The target was a transcriptional regulator of the TetR family from Sphingomonadales, and the sequence shown may be just one domain of it.

Target sequence: MTKPDVKRRAGRPTADEAEQKRQRLVITALEEFARAGFHAASLRDIAERAEVSSRTLYNHFPDKFALFEACLEYSGRQIQPDIPRLEGDLQRRLTTYAIEMQRQLFDPVHLQIARLIYREGTEFDGLRQIAHTQFERHQVQPVATMLEDEGLPPTTSHHLATQFVAMAFGEWQRRLLFGGGPMSAGEMAGHAALVTSIFLGGIGAAEMNAAG

The site was mostly helical, combining hydrophobic side chains with polar ones, and included a loop from T122 to L127. The binder was a 63-residue minibinder with three helices.

Starting design: DDDDVEEELRRLLSTFKSKASARWFLSFVLFDVFFFSPPGDGDDDEGSFSNRLLQSIFNEYFL

Structure prediction before any mutation:
Amino acid sequence: MTKPDVKRRAGRPTADEAEQKRQRLVITALEEFARAGFHAASLRDIAERAEVSSRTLYNHFPDKFALFEACLEYSGRQIQPDIPRLEGDLQRRLTTYAIEMQRQLFDPVHLQIARLIYREGTEFDGLRQIAHTQFERHQVQPVATMLEDEGLPPTTSHHLATQFVAMAFGEWQRRLLFGGGPMSAGEMAGHAALVTSIFLGGIGAAEMNAAG
Amino acid sequence: DDDDVEEELRRLLSTFKSKASARWFLSFVLFDVFFFSPPGDGDDDEGSFSNRLLQSIFNEYFL
């Protein structure tokens, strides 16, 4: 296939031009969602403001939720991780991550926020999908990255990371819902060590079973 | 009172040192709330106070 002549042909954009249009759509959409909110924002208005046809917008984003998720991903790239990655072996990094996450979860103000959100609940299924994506990004992926850095395949790393997160934070749920009060620093350290030991032991057993 | 809940929630959220810290925490709590809530059956009340409040908080901290 030969390259077009010196003057750029009108019509179908190149792959680079298409990506630039996609980025303009995302940035424009971010501004519109922030200004008007999710429900009031219009894909047609977003396309108009981004100077892109409605057809082009729908080619990139099949619905408003897809565009909203792209805005969240773009915004998330601009924010430093709240818990820095620590040096050391896998056991130390997992334990430290669990302690830091529990410290955040058991902060007295954060507990008040959690109780208010639980009381309100939600029936909005669109936010459910978005909440799931953000949980994967902010809670699961850091653990998955630690496992990938140890050489585990990405899919395996994600599955195991999901289990680690579930084991590490179930005690917060129990205490939030049924009482018992916040964990002390000693309880956090002991719990994180126990979960990490069980998790790493389980990974070893899973490798033995797969070899057999 | 709905106005009291919204005012208190926004006041508490303002104490986070950064939006990144709030986003991390809210990601966990919002997922957890949905984990224990059944999916909607088509009778979503997108205009309800709770849905409007949570969407507004989500927009502020995630966008």

All structures and outcomes here were computed, so each verdict describes a predicted interface that no experiment has tested.

## Variant 1: N51G

N51G, in binder helix 3, had a neutral influence on predicted binding. The asparagine had packed against target F124, whereas glycine only grazed E123. Binder D44 gained a contact with target D125, possibly offsetting the loss. The starting sequence remained the working design.

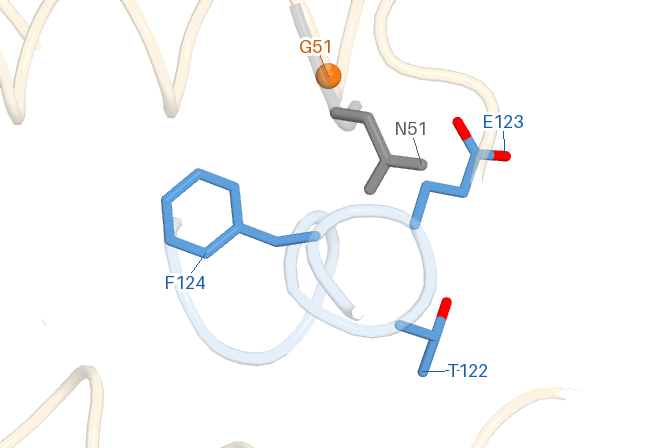
N51G beside target T122, E123 and F124, with the old side chain gray, the new one orange and target residues blue. Dashes in these pictures mark polar contacts in a single prediction; the text follows the consensus of the predictions, so the two can differ.

## Variant 2: W24F

The predicted affinity for W24F was compromised. In binder helix 2, tryptophan had packed against target M101, Q104, L105, H138 and Q139, and hydrogen-bonded to the H138 backbone. Phenylalanine kept H138 and Q139 and reached I83, but lost the other packing and that bond. Its smaller ring, which lacks an NH donor, probably suited the pocket less well. W24 stayed.

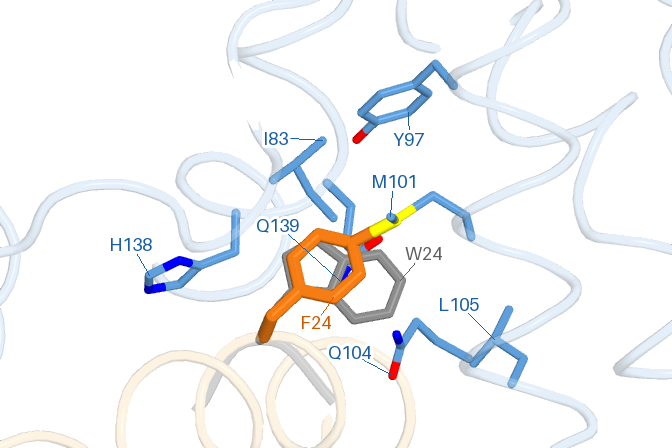
W24F among target M101, Q104, L105, H138 and Q139.

## Variant 3: A20L

With A20L applied, modelled binding was reduced. The binder's alanine, in helix 2, had only brushed target I79, Q80 and D82, while leucine packed against I79, Q80 and P81. Binder F58 also lost target F68, but the contacts did not clearly explain the decline. Alanine was retained.

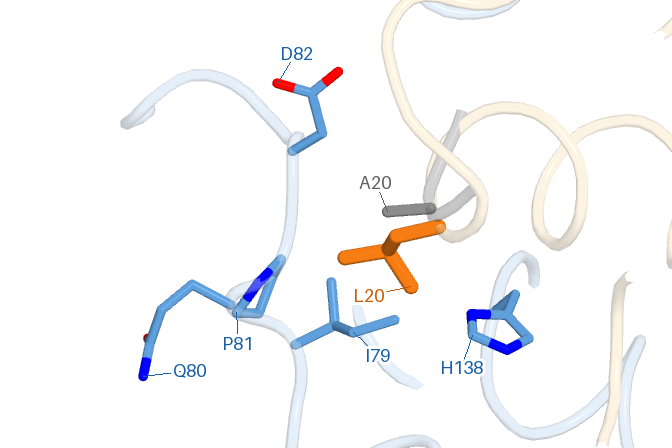
A20L next to target I79, Q80, P81 and D82.

## Variant 4: L9Y/V33I/F62N

The L9Y/V33I/F62N variant was predicted to perform far worse than the working design, and could not be placed reliably on the target. Previously, L9 in binder helix 1 had packed against target I113 and L116, V33 in helix 2 against I117, Y118 and G121, and F62 near the C-terminus against Q134. Crowding by the larger residues or loss of the aromatic ring could have been responsible. All three mutations were discarded.

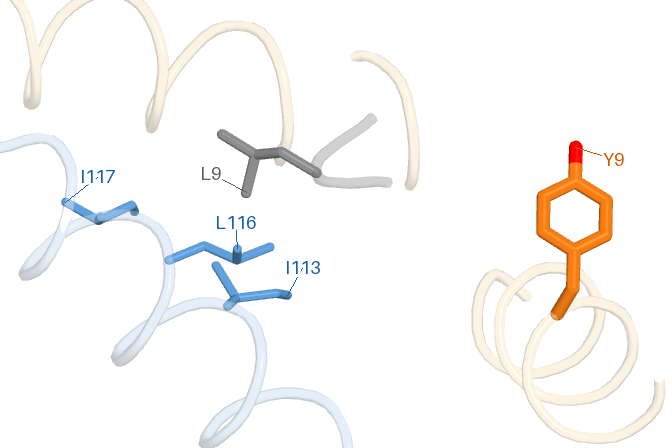
L9Y near target I113, L116 and I117, with the variant laid onto the earlier design's pose.

## Variant 5: S50K/F58M/L63F

S50K/F58M/L63F was computed to bind about as strongly as the working design. In binder helix 3, K50 traded serine's hydrogen bonds to target E120 for a salt bridge with E123. M58 kept only L72 from the broad target patch that phenylalanine had covered. The terminal F63 added target C71 to leucine's packing partners. Gains and losses may have cancelled, and the set was not adopted.

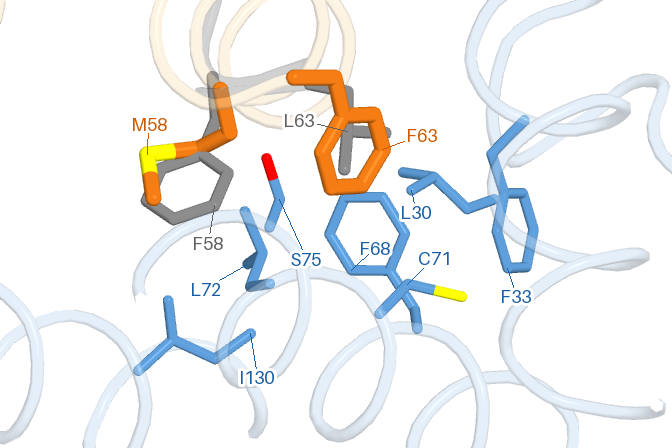
L63F and F58M with target L30, F33, F68, C71, L72 and I130.

## Variant 6: R23S

R23S, in binder helix 2, disfavored binding in the prediction. Arginine had lain against target I79 and H138, but serine reached only I79. Among other shifts, binder W24 lost target L105. The long side chain probably helped cover this edge of the site, and it was kept.

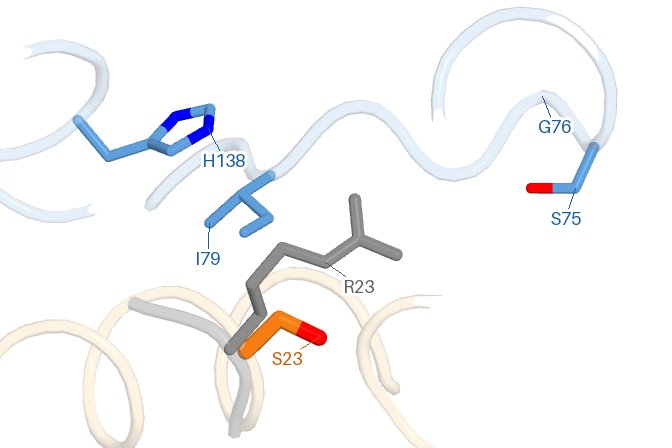
R23S near target I79 and H138.

## Variant 7: F28Y

Expected affinity for F28Y was essentially unaltered. Both rings, projecting from binder helix 2, packed against target L105, F135, Q139, F169 and W172. Tyrosine added a hydrogen bond to the F169 backbone, which may merely have repaid the cost of burying a hydroxyl. The working design kept phenylalanine.

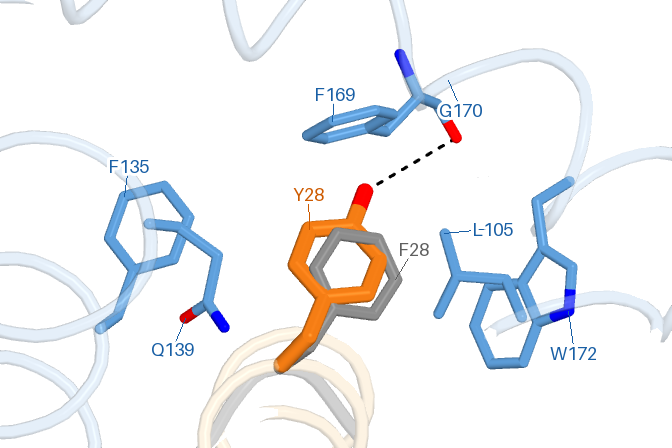
F28Y among target L105, F135, Q139, F169 and W172.

## Variant 8: E46W/Q55A/N59Q

With E46W/Q55A/N59Q applied, predicted binding was enhanced. In the binder loop preceding helix 3, E46 had hydrogen-bonded to target H39, whereas W46 packed against F65. Within helix 3, the two original amides had made only glancing contacts. A55 now packed against target F38 and F68, while Q59 reached G37 and F68 and hydrogen-bonded to the F38 backbone.

A closer fit to this aromatic patch was a plausible cause, although no single mutation could be credited. This variant became the working design.

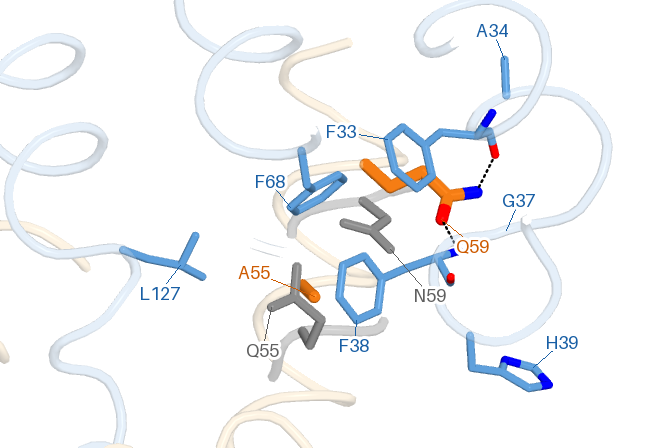
N59Q and Q55A beside target G37, F38, H39 and F68.

## Variant 9: L12E/F25L/A55G

In the model, L12E/F25L/A55G performed far worse than the working design and found no dependable binding position. Binder L12, in helix 1, had packed against target V109, Q112 and I113, and F25, in helix 2, against L105, H110 and I113. A55 had met target F38 and F68. The variant put a charge on a largely nonpolar surface, removed a ring and introduced a helix-weakening glycine. Any of these could have mattered, and none was kept.

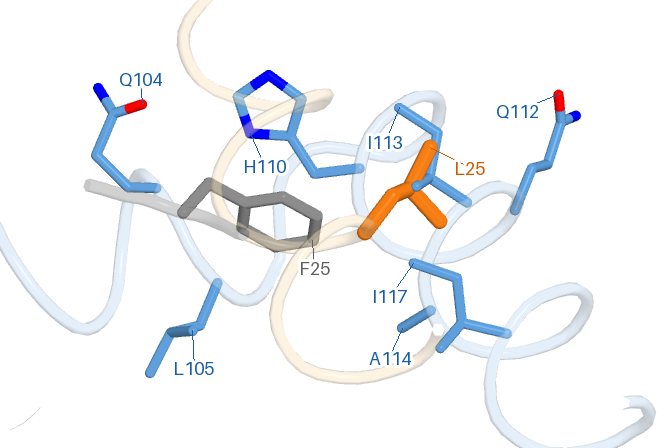
F25L near target L105, H110 and I113, with the variant laid onto the earlier design's pose.

## Variant 10: N51G

N51G, now on the E46W/Q55A/N59Q background, was predicted to bind more strongly than the working design. Asparagine had packed against target F124 and hydrogen-bonded to the E123 backbone, while glycine scarcely met F124. However, binder W46 gained packing against target F68 and a backbone hydrogen bond to H39.

Removing the side chain may have let the tryptophan settle, which would explain why the same mutation had been neutral alongside E46. N51G joined the working design.

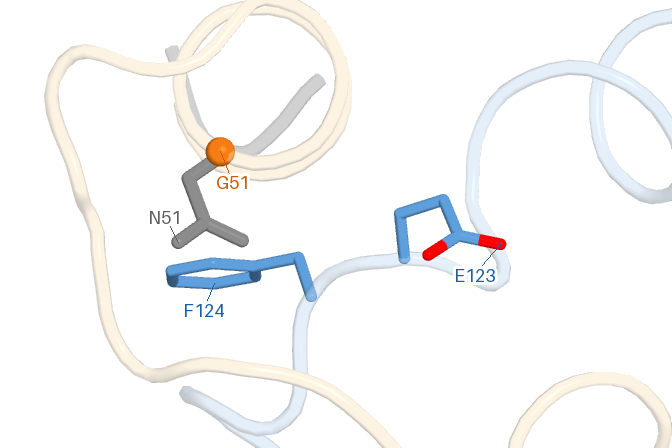
N51G beside target E123 and F124.

## Variant 11: D43G

D43G, in the binder loop between helices 2 and 3, was neutral for computed binding. Aspartate had formed backbone-to-backbone hydrogen bonds with target E123 and D125, and glycine kept the one to D125. Main-chain bonding needs no particular side chain, which probably explained the tolerance. The working design was unchanged.

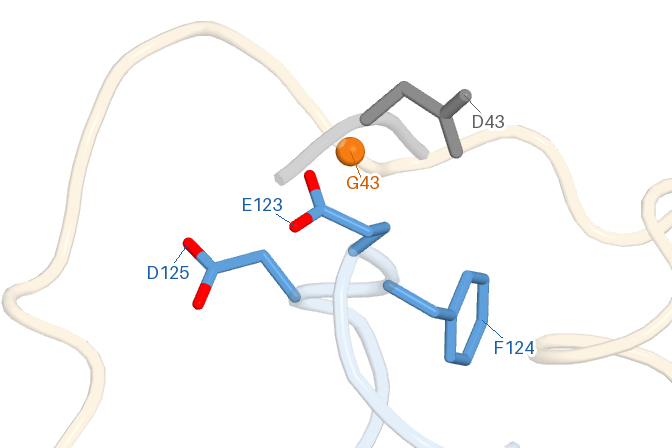
D43G alongside target E123, F124 and D125.

## Variant 12: F58S

Predicted affinity for F58S was severely compromised. From binder helix 3, phenylalanine had packed against target L72, L127, I130 and A131. Serine touched only F68 and L72, presumably leaving a hydrophobic hollow underfilled. Methionine had also made fewer contacts in variant 5 without an overall penalty, but it was larger, nonpolar and accompanied by other mutations. F58 stayed.

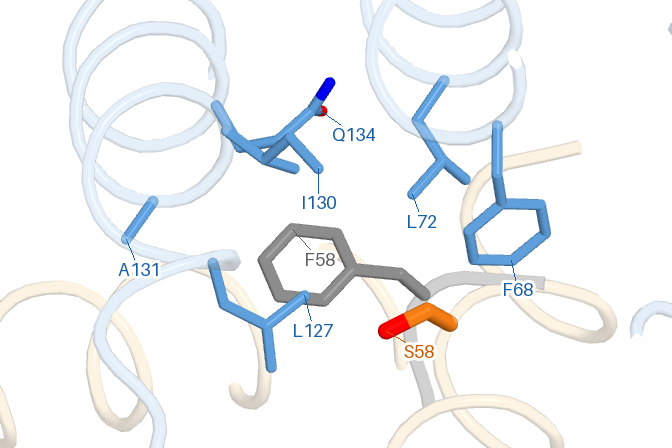
F58S among target F68, L72, L127, I130 and A131.

## Variant 13: W24N/F28I/L63Y

With W24N/F28I/L63Y applied, modelled binding was greatly reduced. Binder N24 hydrogen-bonded to target Q139 but lost tryptophan's packing and its bonds to Y97 and H138. I28 gained target M101 but lost F135 and W172. At the binder's end, Y63 exchanged target F33 and C71 for L30 and F68.

Shrinking two aromatic anchors was a likely cause, consistent with W24F, though the three effects could not be separated. The set was dropped.

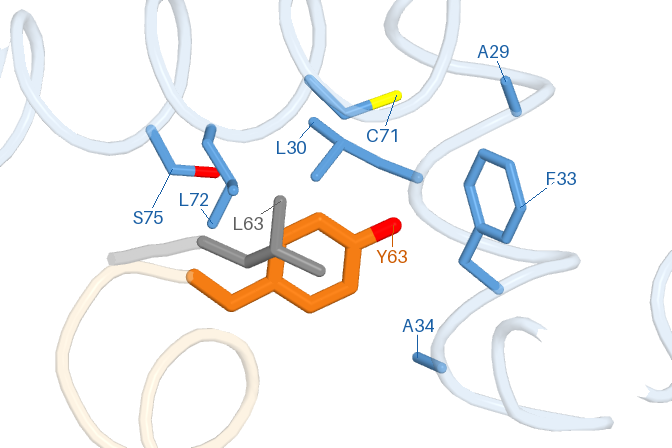
L63Y near target L30, F33, C71 and L72.

## Variant 14: P39E

The P39E variant was predicted to perform worse than the working design. Proline, in the binder loop after helix 2, had packed against target R128. Glutamate only skimmed R128 and D125, forming no salt bridge. Losing proline's rigidity or approaching the acidic D125 may have been costly, and proline was retained.

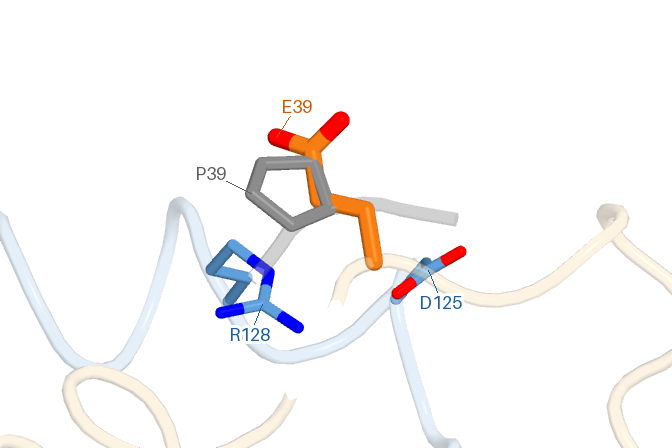
P39E beside target D125 and R128.

## Variant 15: F34L/W46D/G51E

F34L/W46D/G51E was expected to bind less strongly than the working design. In binder helix 2, L34 kept target L127 and A131 but lost phenylalanine's packing against D125 and R128. Binder W46 had covered target F38, F65, F68, F124 and L127, whereas D46 made no lasting contact. E51 did reach target F65 and F124, but a carboxylate was probably a poor substitute for tryptophan there. The individual effects were unresolved, and the set was not adopted.

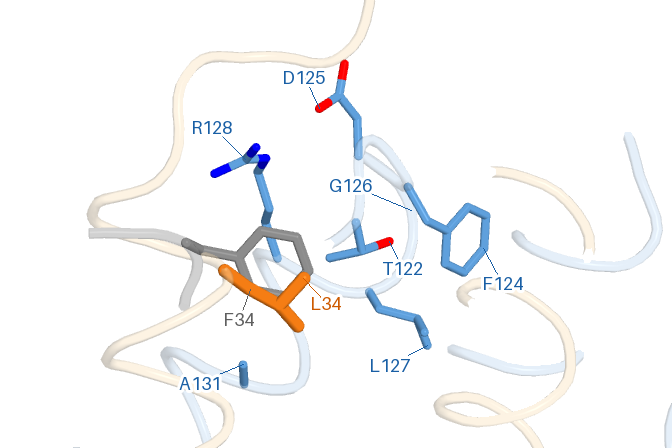
F34L near target D125, L127, R128 and A131.

## The final design

The best design was variant 10, carrying E46W/N51G/Q55A/N59Q. It was predicted to bind far better than the start, with a confidently modelled interface.

Final sequence: DDDDVEEELRRLLSTFKSKASARWFLSFVLFDVFFFSPPGDGDDDWGSFSGRLLASIFQEYFL

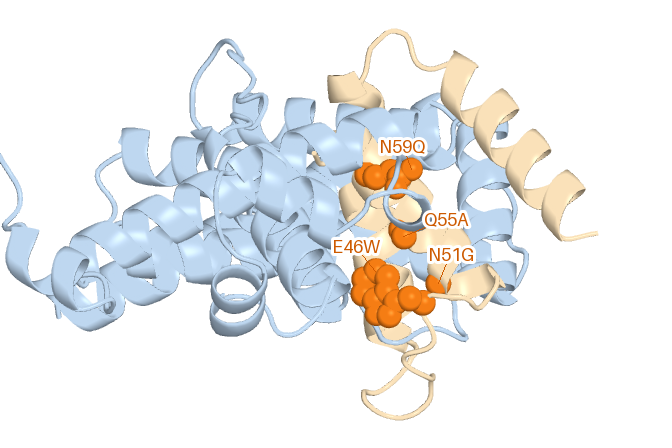
The final complex, with the target pale blue, the binder pale orange and side chains that differ from the start as orange spheres.

For this target, the predictions favored large aromatic anchors. Binder position 24 preferred tryptophan, packed near target M101 and Q139. Position 28 accepted phenylalanine or tyrosine against target F135, F169 and W172, and position 58 called for nonpolar bulk beside target L72 and I130. Binder L9, L12 and F25 covered the surface around target I113, although they were mutated only in combinations. Binder D32, never varied, hydrogen-bonded to target Y118 and Q173.

Around target F38, F65 and F68, the favored combination was binder W46, small residues at 51 and 55, and Q59 bonding to the target backbone. Elsewhere on the binder, the predictions preferred alanine at 20, the long arginine at 23 and proline at 39. They argued against shrinking the anchors, placing acidic residues on hydrophobic patches, or assuming that an added contact would improve the design.